The target is a VapC ribonuclease from Pseudonocardiaceae, or possibly one domain of it. Its site is a patch of helices and adjoining loops that mixes nonpolar and charged side chains, and an 84-residue minibinder lays four strands across it.

Target sequence: MIYFDTSALVKLVRTEAETPDLRAWIEDRSGRRAVSSSLARVELIRAVRVEGDEAIRVATRVLVEIDQLPMTMDLLDAAGALPLLLKSLDAIHLASALRLRGDLDAFVAYDKKLLVAADEMGLPTASPGTSG

Starting binder: SSFDEELLRLIRAAQTGDPDAIAALKAFARENADRFKILEEEDGDYLVVFVLPTEEGELRFNLFFFPGDDGDDYEFDVLIEDAN

Folding the sequences together gives this model.
Amino acid sequence: MIYFDTSALVKLVRTEAETPDLRAWIEDRSGRRAVSSSLARVELIRAVRVEGDEAIRVATRVLVEIDQLPMTMDLLDAAGALPLLLKSLDAIHLASALRLRGDLDAFVAYDKKLLVAADEMGLPTASPGTSG
Amino acid sequence: SSFDEELLRLIRAAQTGDPDAIAALKAFARENADRFKILEEEDGDYLVVFVLPTEEGELRFNLFFFPGDDGDDYEFDVLIEDAN
């Protein structure tokens, strides 16, 4: 499975410097299940709504193509208990990805603090287009 | 219950985007914090979660409060999921 943080999903809705490398990276792994949190339904739309209705339609298609872990009460408790200095919403993404440990091929994000935290927790981090 | 009815009324009012309604809902949640799961950021992001029983099962309400760009008014979104 590949977990996508909202910072990665935004690059699939609007073209940014990393978008070509991210798309190529995903295409190389087309047989892998794409997963995020149901939090992404709120974050992605908010991030792109200023771009207009077409961006919202693209974001909606991206969200339909990924499986989304629900924000259950026990997951929210786990996110709040993380011993790391993270924004609460970033902690929800990290806690969600940690539930998939063992089956996770990559945790894809572009937020530096989130990437450091995910790496410290032993997740296989990736940020295509930044390390190359 | 009258608590659940008031909460739903405040949510519906906040969904109109009225800044005063959003502030009222956020204040209601803070005043009743023992009834909710609350995650709060230092930079102002705020998530309020609760579960309501319905005839079709339990629903989890995720109330999102985002500070505006100039930091004055909050924006509001809600995500409703099955609680299972």

All structures and binding effects here are computed rather than measured, and they may be mistaken. Each mutant is compared with the parent sequence, meaning the best design up to that point.

## Mutant 1: D43Q/E81D

The binder's Asp43, in a loop, forms a salt bridge with target Lys87, while its Glu81, on strand 4, hydrogen-bonds to target Ser38 and rests against Pro70. Assuming the binder acquires D43Q/E81D, the complex is predicted to be far less stable. No reliable bound arrangement emerges. The lost charge or the shorter reach could be responsible.

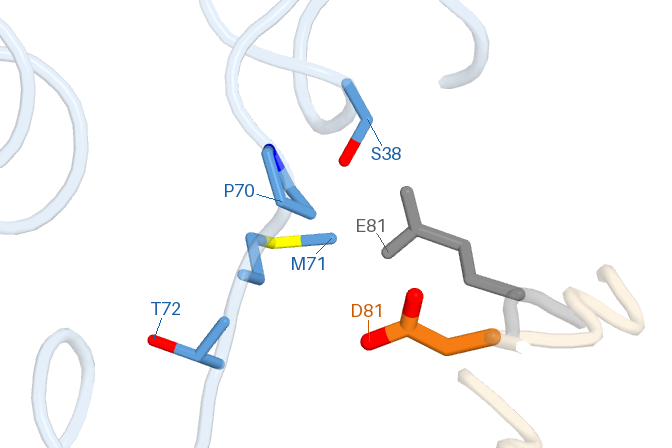
E81D overlaid on the parent pose, with the old side chain gray, the new one orange, and target Ser38, Pro70, Met71 and Thr72 blue. Dashes in these pictures mark polar contacts in a single prediction; the text goes by what most predictions agree on, which may be fewer bonds.

## Mutant 2: F66D/D77N

Binder Phe66, on strand 3, lies against target Val42 and Arg46, and binder Asp77, on strand 4, pairs with target Arg46 and Arg49. With F66D/D77N, the modelled hold on the target loosens greatly. The binder cannot be placed with confidence, plausibly because a new acid replaces neither the ring's packing nor the original salt bridges.

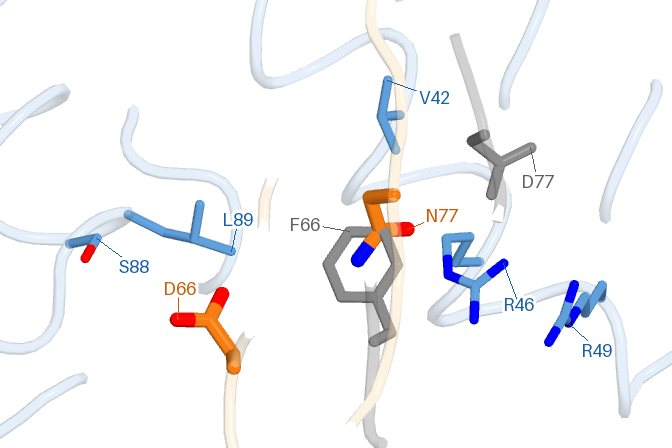
F66D/D77N beside target Val42, Arg46, Arg49, Ser88 and Leu89.

## Mutant 3: E41Y/E81Y

On strand 1, binder Glu41 touches target Lys87 and Ser88 and hydrogen-bonds to the backbone of Ser88 and Leu89; binder Glu81 bonds to target Ser38. For the binder carrying E41Y/E81Y, predicted association is strongly disfavored relative to the parent sequence. Its position becomes uncertain, perhaps because bulky phenols cannot reproduce the carboxylates' hydrogen bonds.

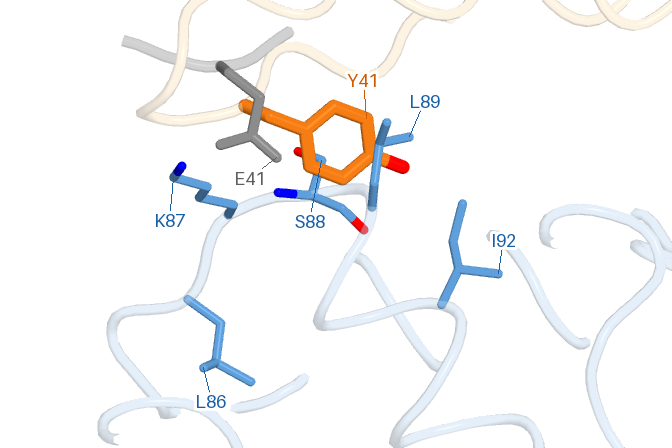
E41Y overlaid on the parent pose, near target Lys87, Ser88 and Leu89.

## Mutant 4: F66N/E81W

This pair removes the binder's ring from target Val42 and Arg46 and puts an indole where its glutamate meets target Ser38 and Pro70. Grafting F66N/E81W onto the parent sequence sharply loosens its predicted grip. There is no dependable complex to inspect, though lost packing and a lost hydrogen bond may both contribute.

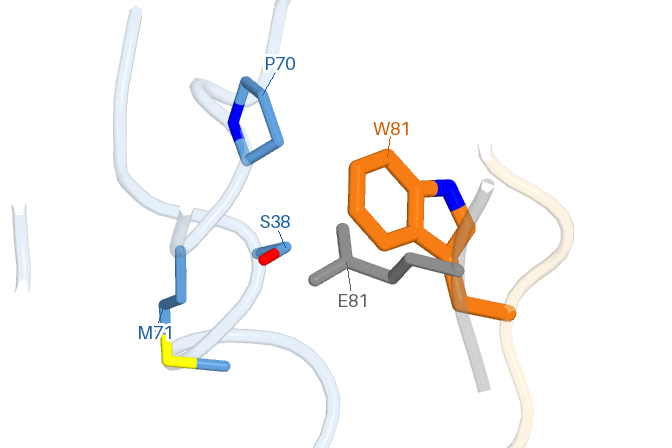
E81W overlaid on the parent pose, near target Ser38, Pro70 and Met71.

## Mutant 5: E81I

Binder Glu81 now changes alone, offering a branched hydrocarbon to target Ser38 and Pro70. Here E81I lowers predicted binding steeply, leaving no well-defined pose. Isoleucine might pack against a proline, but its side chain cannot bond to a serine hydroxyl, which suggests that the polar contact matters.

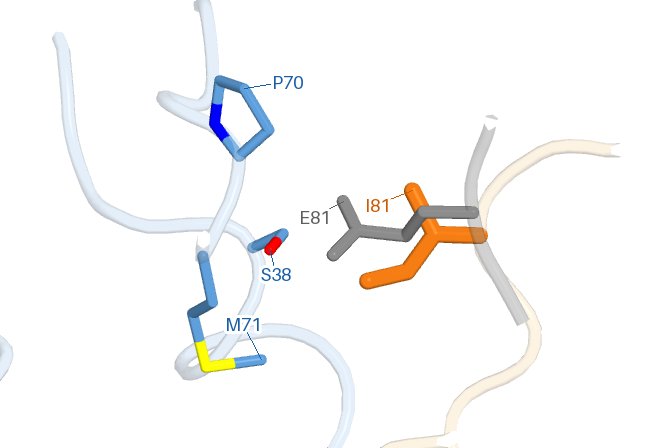
E81I overlaid on the parent pose, with target Ser38, Pro70 and Met71.

## Mutant 6: E75Q/L79F

Along strand 4, binder Glu75 pairs with target Arg46, and binder Leu79 sits against target Ser38 and Val42. As a result of E75Q/L79F, computed affinity decreases greatly. The binding geometry is unresolved. Glutamine gives up a charge and phenylalanine may crowd the target helix, but the two effects cannot be separated.

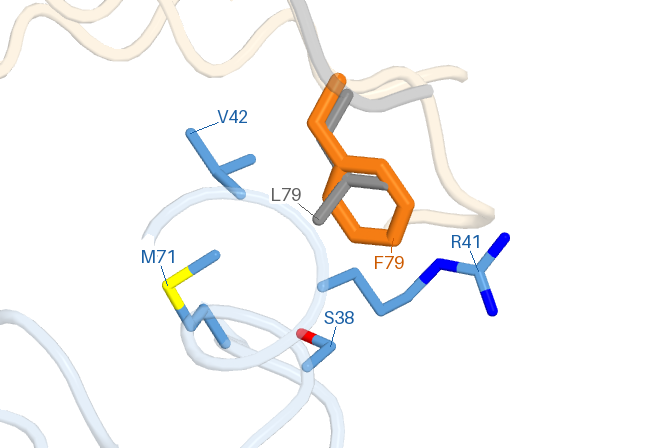
L79F beside target Ser38, Arg41, Val42 and Met71.

## Mutant 7: D43Q/V49I

Binder Val49, on strand 2, contacts target Met73 and Leu76, while binder Asp43 pairs with target Lys87. If the binder acquires D43Q/V49I, the complex is expected to be much less stable. No convincing pose remains. Both mutants containing D43Q fare badly, hinting that the salt bridge matters, although each carries a second substitution.

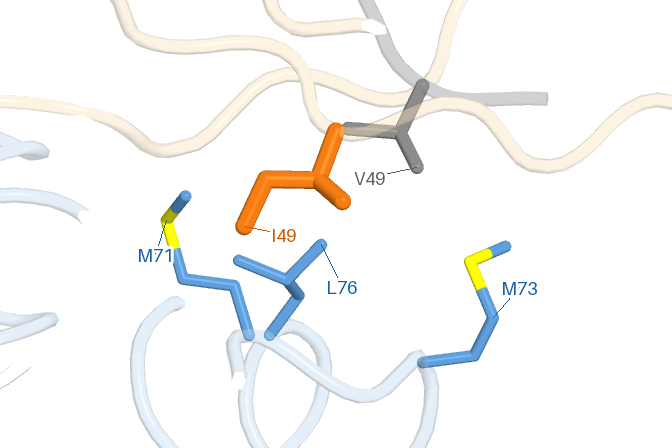
V49I overlaid on the parent pose, near target Met71, Met73 and Leu76.

## Mutant 8: K37D

Binder Lys37, on strand 1, runs along target Met73 and Leu76 and forms a salt bridge with the target's own Asp77. With K37D, the predicted hold loosens drastically, and the binder has no clear placement. Aspartate probably sets one acid against another while also removing the long aliphatic stem used for packing.

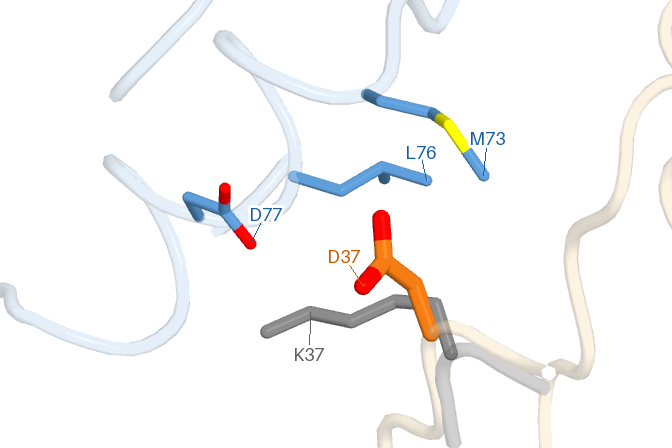
K37D beside target Met73, Leu76 and Asp77.

## Mutant 9: F66E

Binder Phe66, which covers target Val42 and Arg46, is replaced on its own. For the binder carrying F66E, modelled association is heavily disfavored relative to the parent sequence. No trustworthy complex results. Despite the nearby arginine, this spot seems to want nonpolar surface, consistent with the mutants containing F66D and F66N.

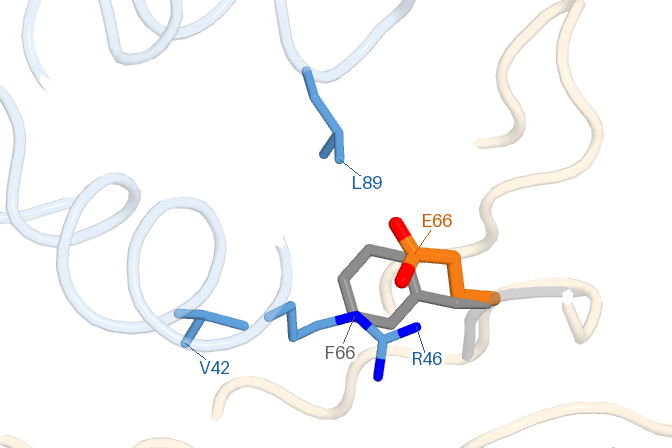
F66E overlaid on the parent pose, near target Val42, Arg46 and Leu89.

## Mutant 10: E81Y

Tyrosine again replaces binder Glu81 beside target Ser38 and Pro70, this time alone. Grafting E81Y onto the parent sequence greatly loosens its computed grip. The pose is undetermined, so this substitution is damaging even without E41Y. A hydroxyl on a rigid ring is presumably a poor stand-in for a flexible carboxylate.

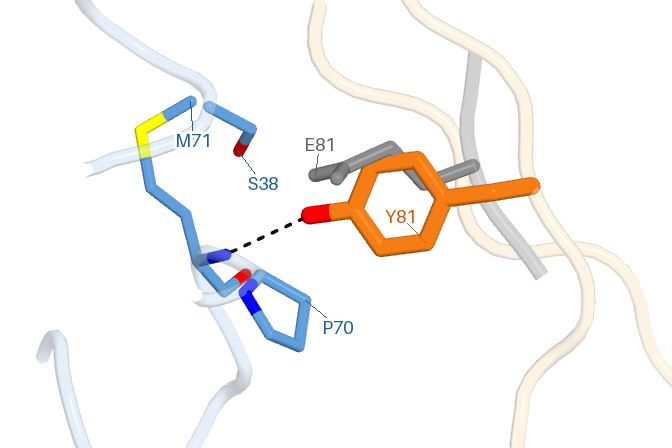
E81Y beside target Ser38, Pro70 and Met71.

## Mutant 11: E41K/N62E

Binder Glu41 bonds to the target backbone at Ser88 and Leu89, and binder Asn62, on strand 3, touches target Met71. Here E41K/N62E lowers predicted binding severely, with no reliable contacts to read. Lysine cannot accept hydrogen bonds from backbone amides, and an acid may be costly beside methionine; either could explain the loss.

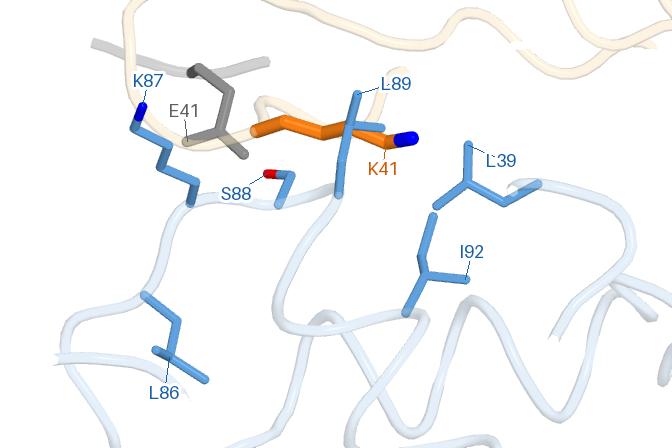
E41K overlaid on the parent pose, near target Lys87, Ser88 and Leu89.

## Mutant 12: R60S/F64W

On strand 3, binder Arg60 bonds to the backbone of target Met71 and leans on Met71 and Thr72. Binder Phe64 nestles among target Leu39, Val42 and Met71. As a result of R60S/F64W, expected affinity decreases sharply. The binder finds no definite seat; serine may be too short, tryptophan too large, or both.

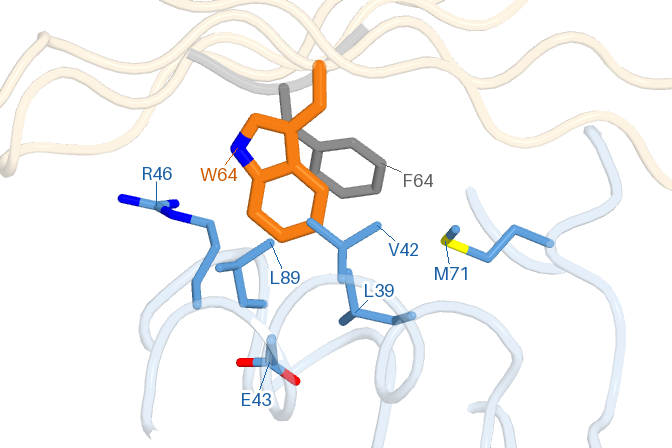
F64W among target Leu39, Val42, Arg46 and Met71.

## Mutant 13: D45E/R60K

Binder Asp45, on strand 2, only grazes target Leu89, while binder Arg60 bonds to the backbone of target Met71. Assuming the binder acquires D45E/R60K, the complex is predicted to be about as stable as before. Its Glu45 remains peripheral, and its Lys60 keeps the backbone bond while packing against target Met73. Conserved chemistry probably explains the tolerance, but neither substitution is carried forward.

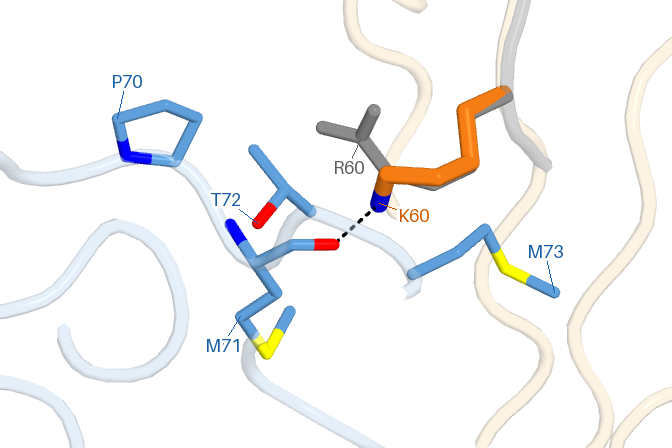
R60K beside target Pro70, Met71, Thr72 and Met73.

## Mutant 14: R60F/E81N

Binder Arg60 and Glu81 hydrogen-bond to target Met71 and Ser38, respectively. With R60F/E81N, the modelled hold loosens. Binder Phe60 touches target Thr72 and binder Asn81 touches target Pro70, but both hydrogen bonds disappear, as does the salt bridge from binder Asp77 to target Arg46. Binder Asn62 picks up a bond to the target's Met71 backbone, apparently too little to compensate.

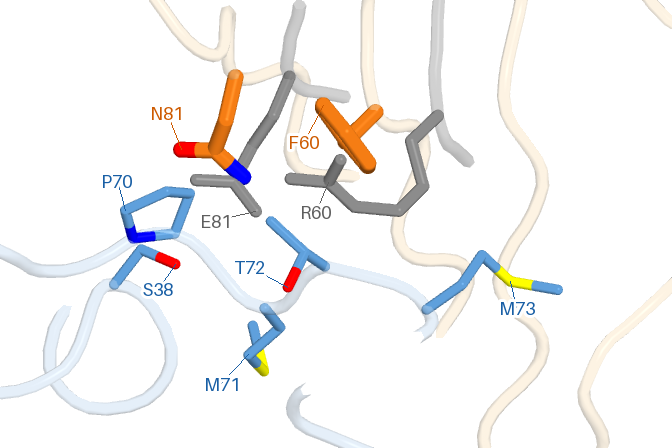
R60F/E81N beside target Ser38, Pro70, Met71 and Thr72.

## Mutant 15: N62H

In the parent sequence, still the starting design, Asn62 touches target Met71 without hydrogen-bonding to it. For the binder carrying N62H, predicted association is strongly favored, and this becomes the new parent sequence. Binder His62 both packs against Met71 and bonds to its backbone, while the backbone of binder Glu40 gains a bond to target Ser88. The imidazole likely suits this loop by combining a flat packing face with a well-placed polar nitrogen.

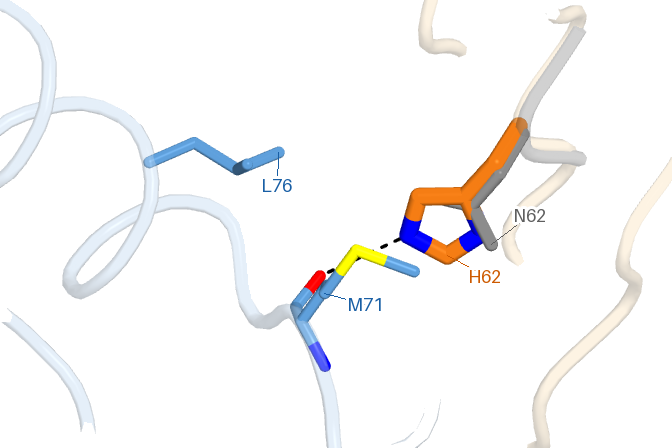
N62H beside target Met71 and Leu76.

## Mutant 16: E81L

In the His62 parent, binder Glu81 bonds to the backbone of target Met71 as well as contacting Ser38 and Pro70. Grafting E81L onto this sequence greatly loosens its predicted grip. No credible pose survives. As with isoleucine, the likely problem is a hydrocarbon facing groups that need polar partners.

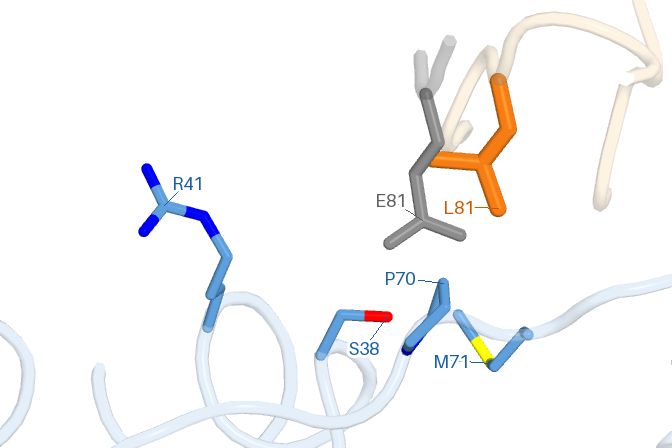
E81L beside target Ser38, Arg41, Pro70 and Met71.

## Mutant 17: E81F

Phenylalanine replaces the same binder glutamate, the partner of target Ser38, Pro70 and Met71. Here E81F lowers computed binding by a wide margin. The binder adopts a different pose, with its Phe81 against target Pro83, Leu84 and Glu120. The move suggests that the glutamate's hydrogen bonds help fix the original orientation.

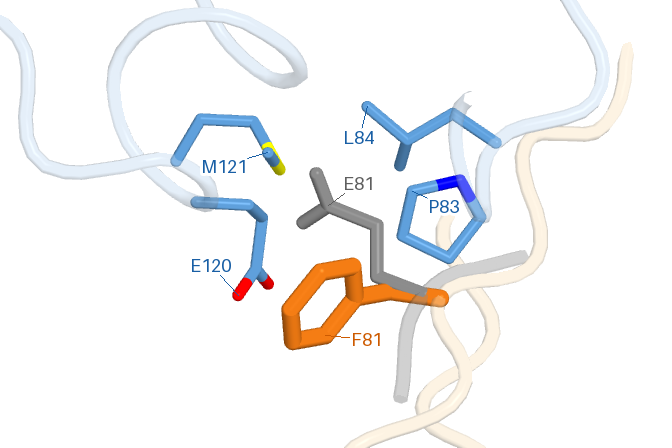
E81F with the parent binder overlaid on the mutant's pose, near target Pro83, Leu84, Glu120 and Met121.

## Mutant 18: E41D/D77Y

In the current parent, binder Glu41 simply rests on target Lys87, and binder Asp77 touches target Val42 and pairs with Arg46. As a result of E41D/D77Y, predicted affinity increases, and both substitutions join the parent sequence. Binder Asp41 stays against Lys87 and bonds to the backbone of target Ser88. Binder Tyr77 lies on target Val42 and Arg46 and hydrogen-bonds to Arg49. The shorter acid may fit better, and the phenol may more than repay the lost salt bridge, but neither is tested alone.

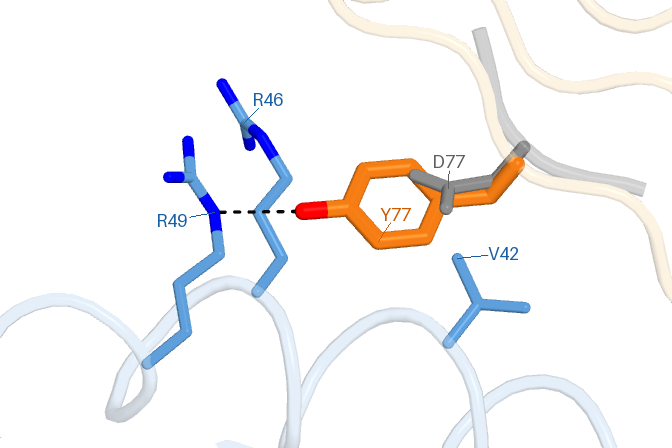
D77Y beside target Val42, Arg46 and Arg49.

## Mutant 19: V49A/V51E

On strand 2, binder Val49 sits against target Met73 and Leu76, while binder Val51 just brushes Met73. Assuming the binder acquires V49A/V51E, the modelled complex is about as stable as before, and neither substitution is kept. Its Ala49 makes only faint contact, but its Glu51 now packs against Met73. Binder Arg60 gains packing with target Met71, and binder Leu39 loses it with target Ser88. These gains and losses may roughly cancel.

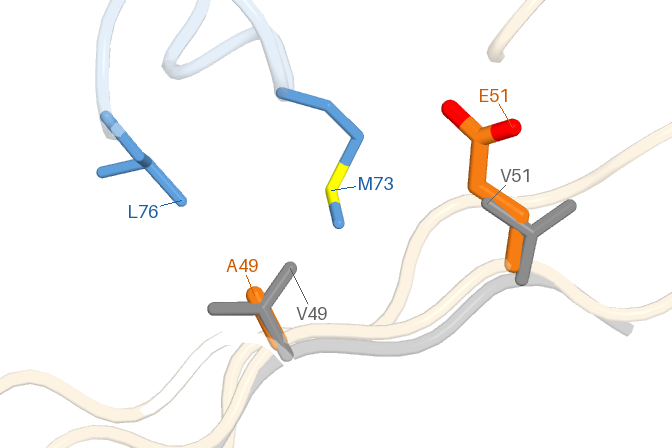
V49A/V51E beside target Met73 and Leu76.

## What the target asks of a binder

The best design carries E41D/N62H/D77Y. It is predicted to bind far better than the start, with a confidently modelled interface.

Final binder: SSFDEELLRLIRAAQTGDPDAIAALKAFARENADRFKILEDEDGDYLVVFVLPTEEGELRFHLFFFPGDDGDDYEFYVLIEDAN

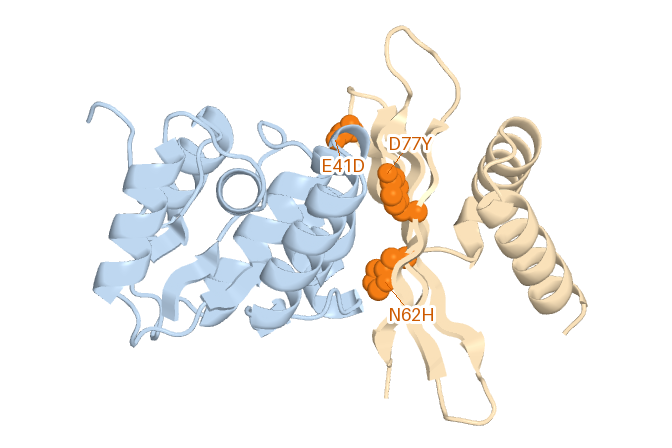
The whole final complex, with the target pale blue, the binder pale orange and the side chains that differ from the start as orange spheres.

The predictions favor a nonpolar centre surrounded by specific polar contacts. Binder Phe64, Phe66, Tyr77 and Leu79 cover the target helix around Val42, with the tyrosine also reaching target Arg49. Nearby, binder Leu39 meets target Ile92, and binder Val49 meets target Met73 and Leu76, although alanine is tolerated there alongside V51E.

They also favor hydrogen bonds to the backbone of target Met71. Histidine at binder position 62 gives the clearest single gain, position 60 accepts arginine or lysine, and position 81 prefers glutamate, which also engages target Ser38. Around the rim, the favored design keeps Lys37 opposite target Asp77, Asp41 and Asp43 by target Lys87, and Glu75 facing target Arg46 and Arg49.

The predictions argue most directly against replacing binder Glu81 with a hydrophobic or aromatic residue, putting an acid in place of Phe66, or reversing the charge of Lys37. Extra bulk at binder positions 49, 64 and 79, neutral residues at 43, 60 and 75, and loss of the acid at 41 are also suspect, though that evidence comes only from paired substitutions.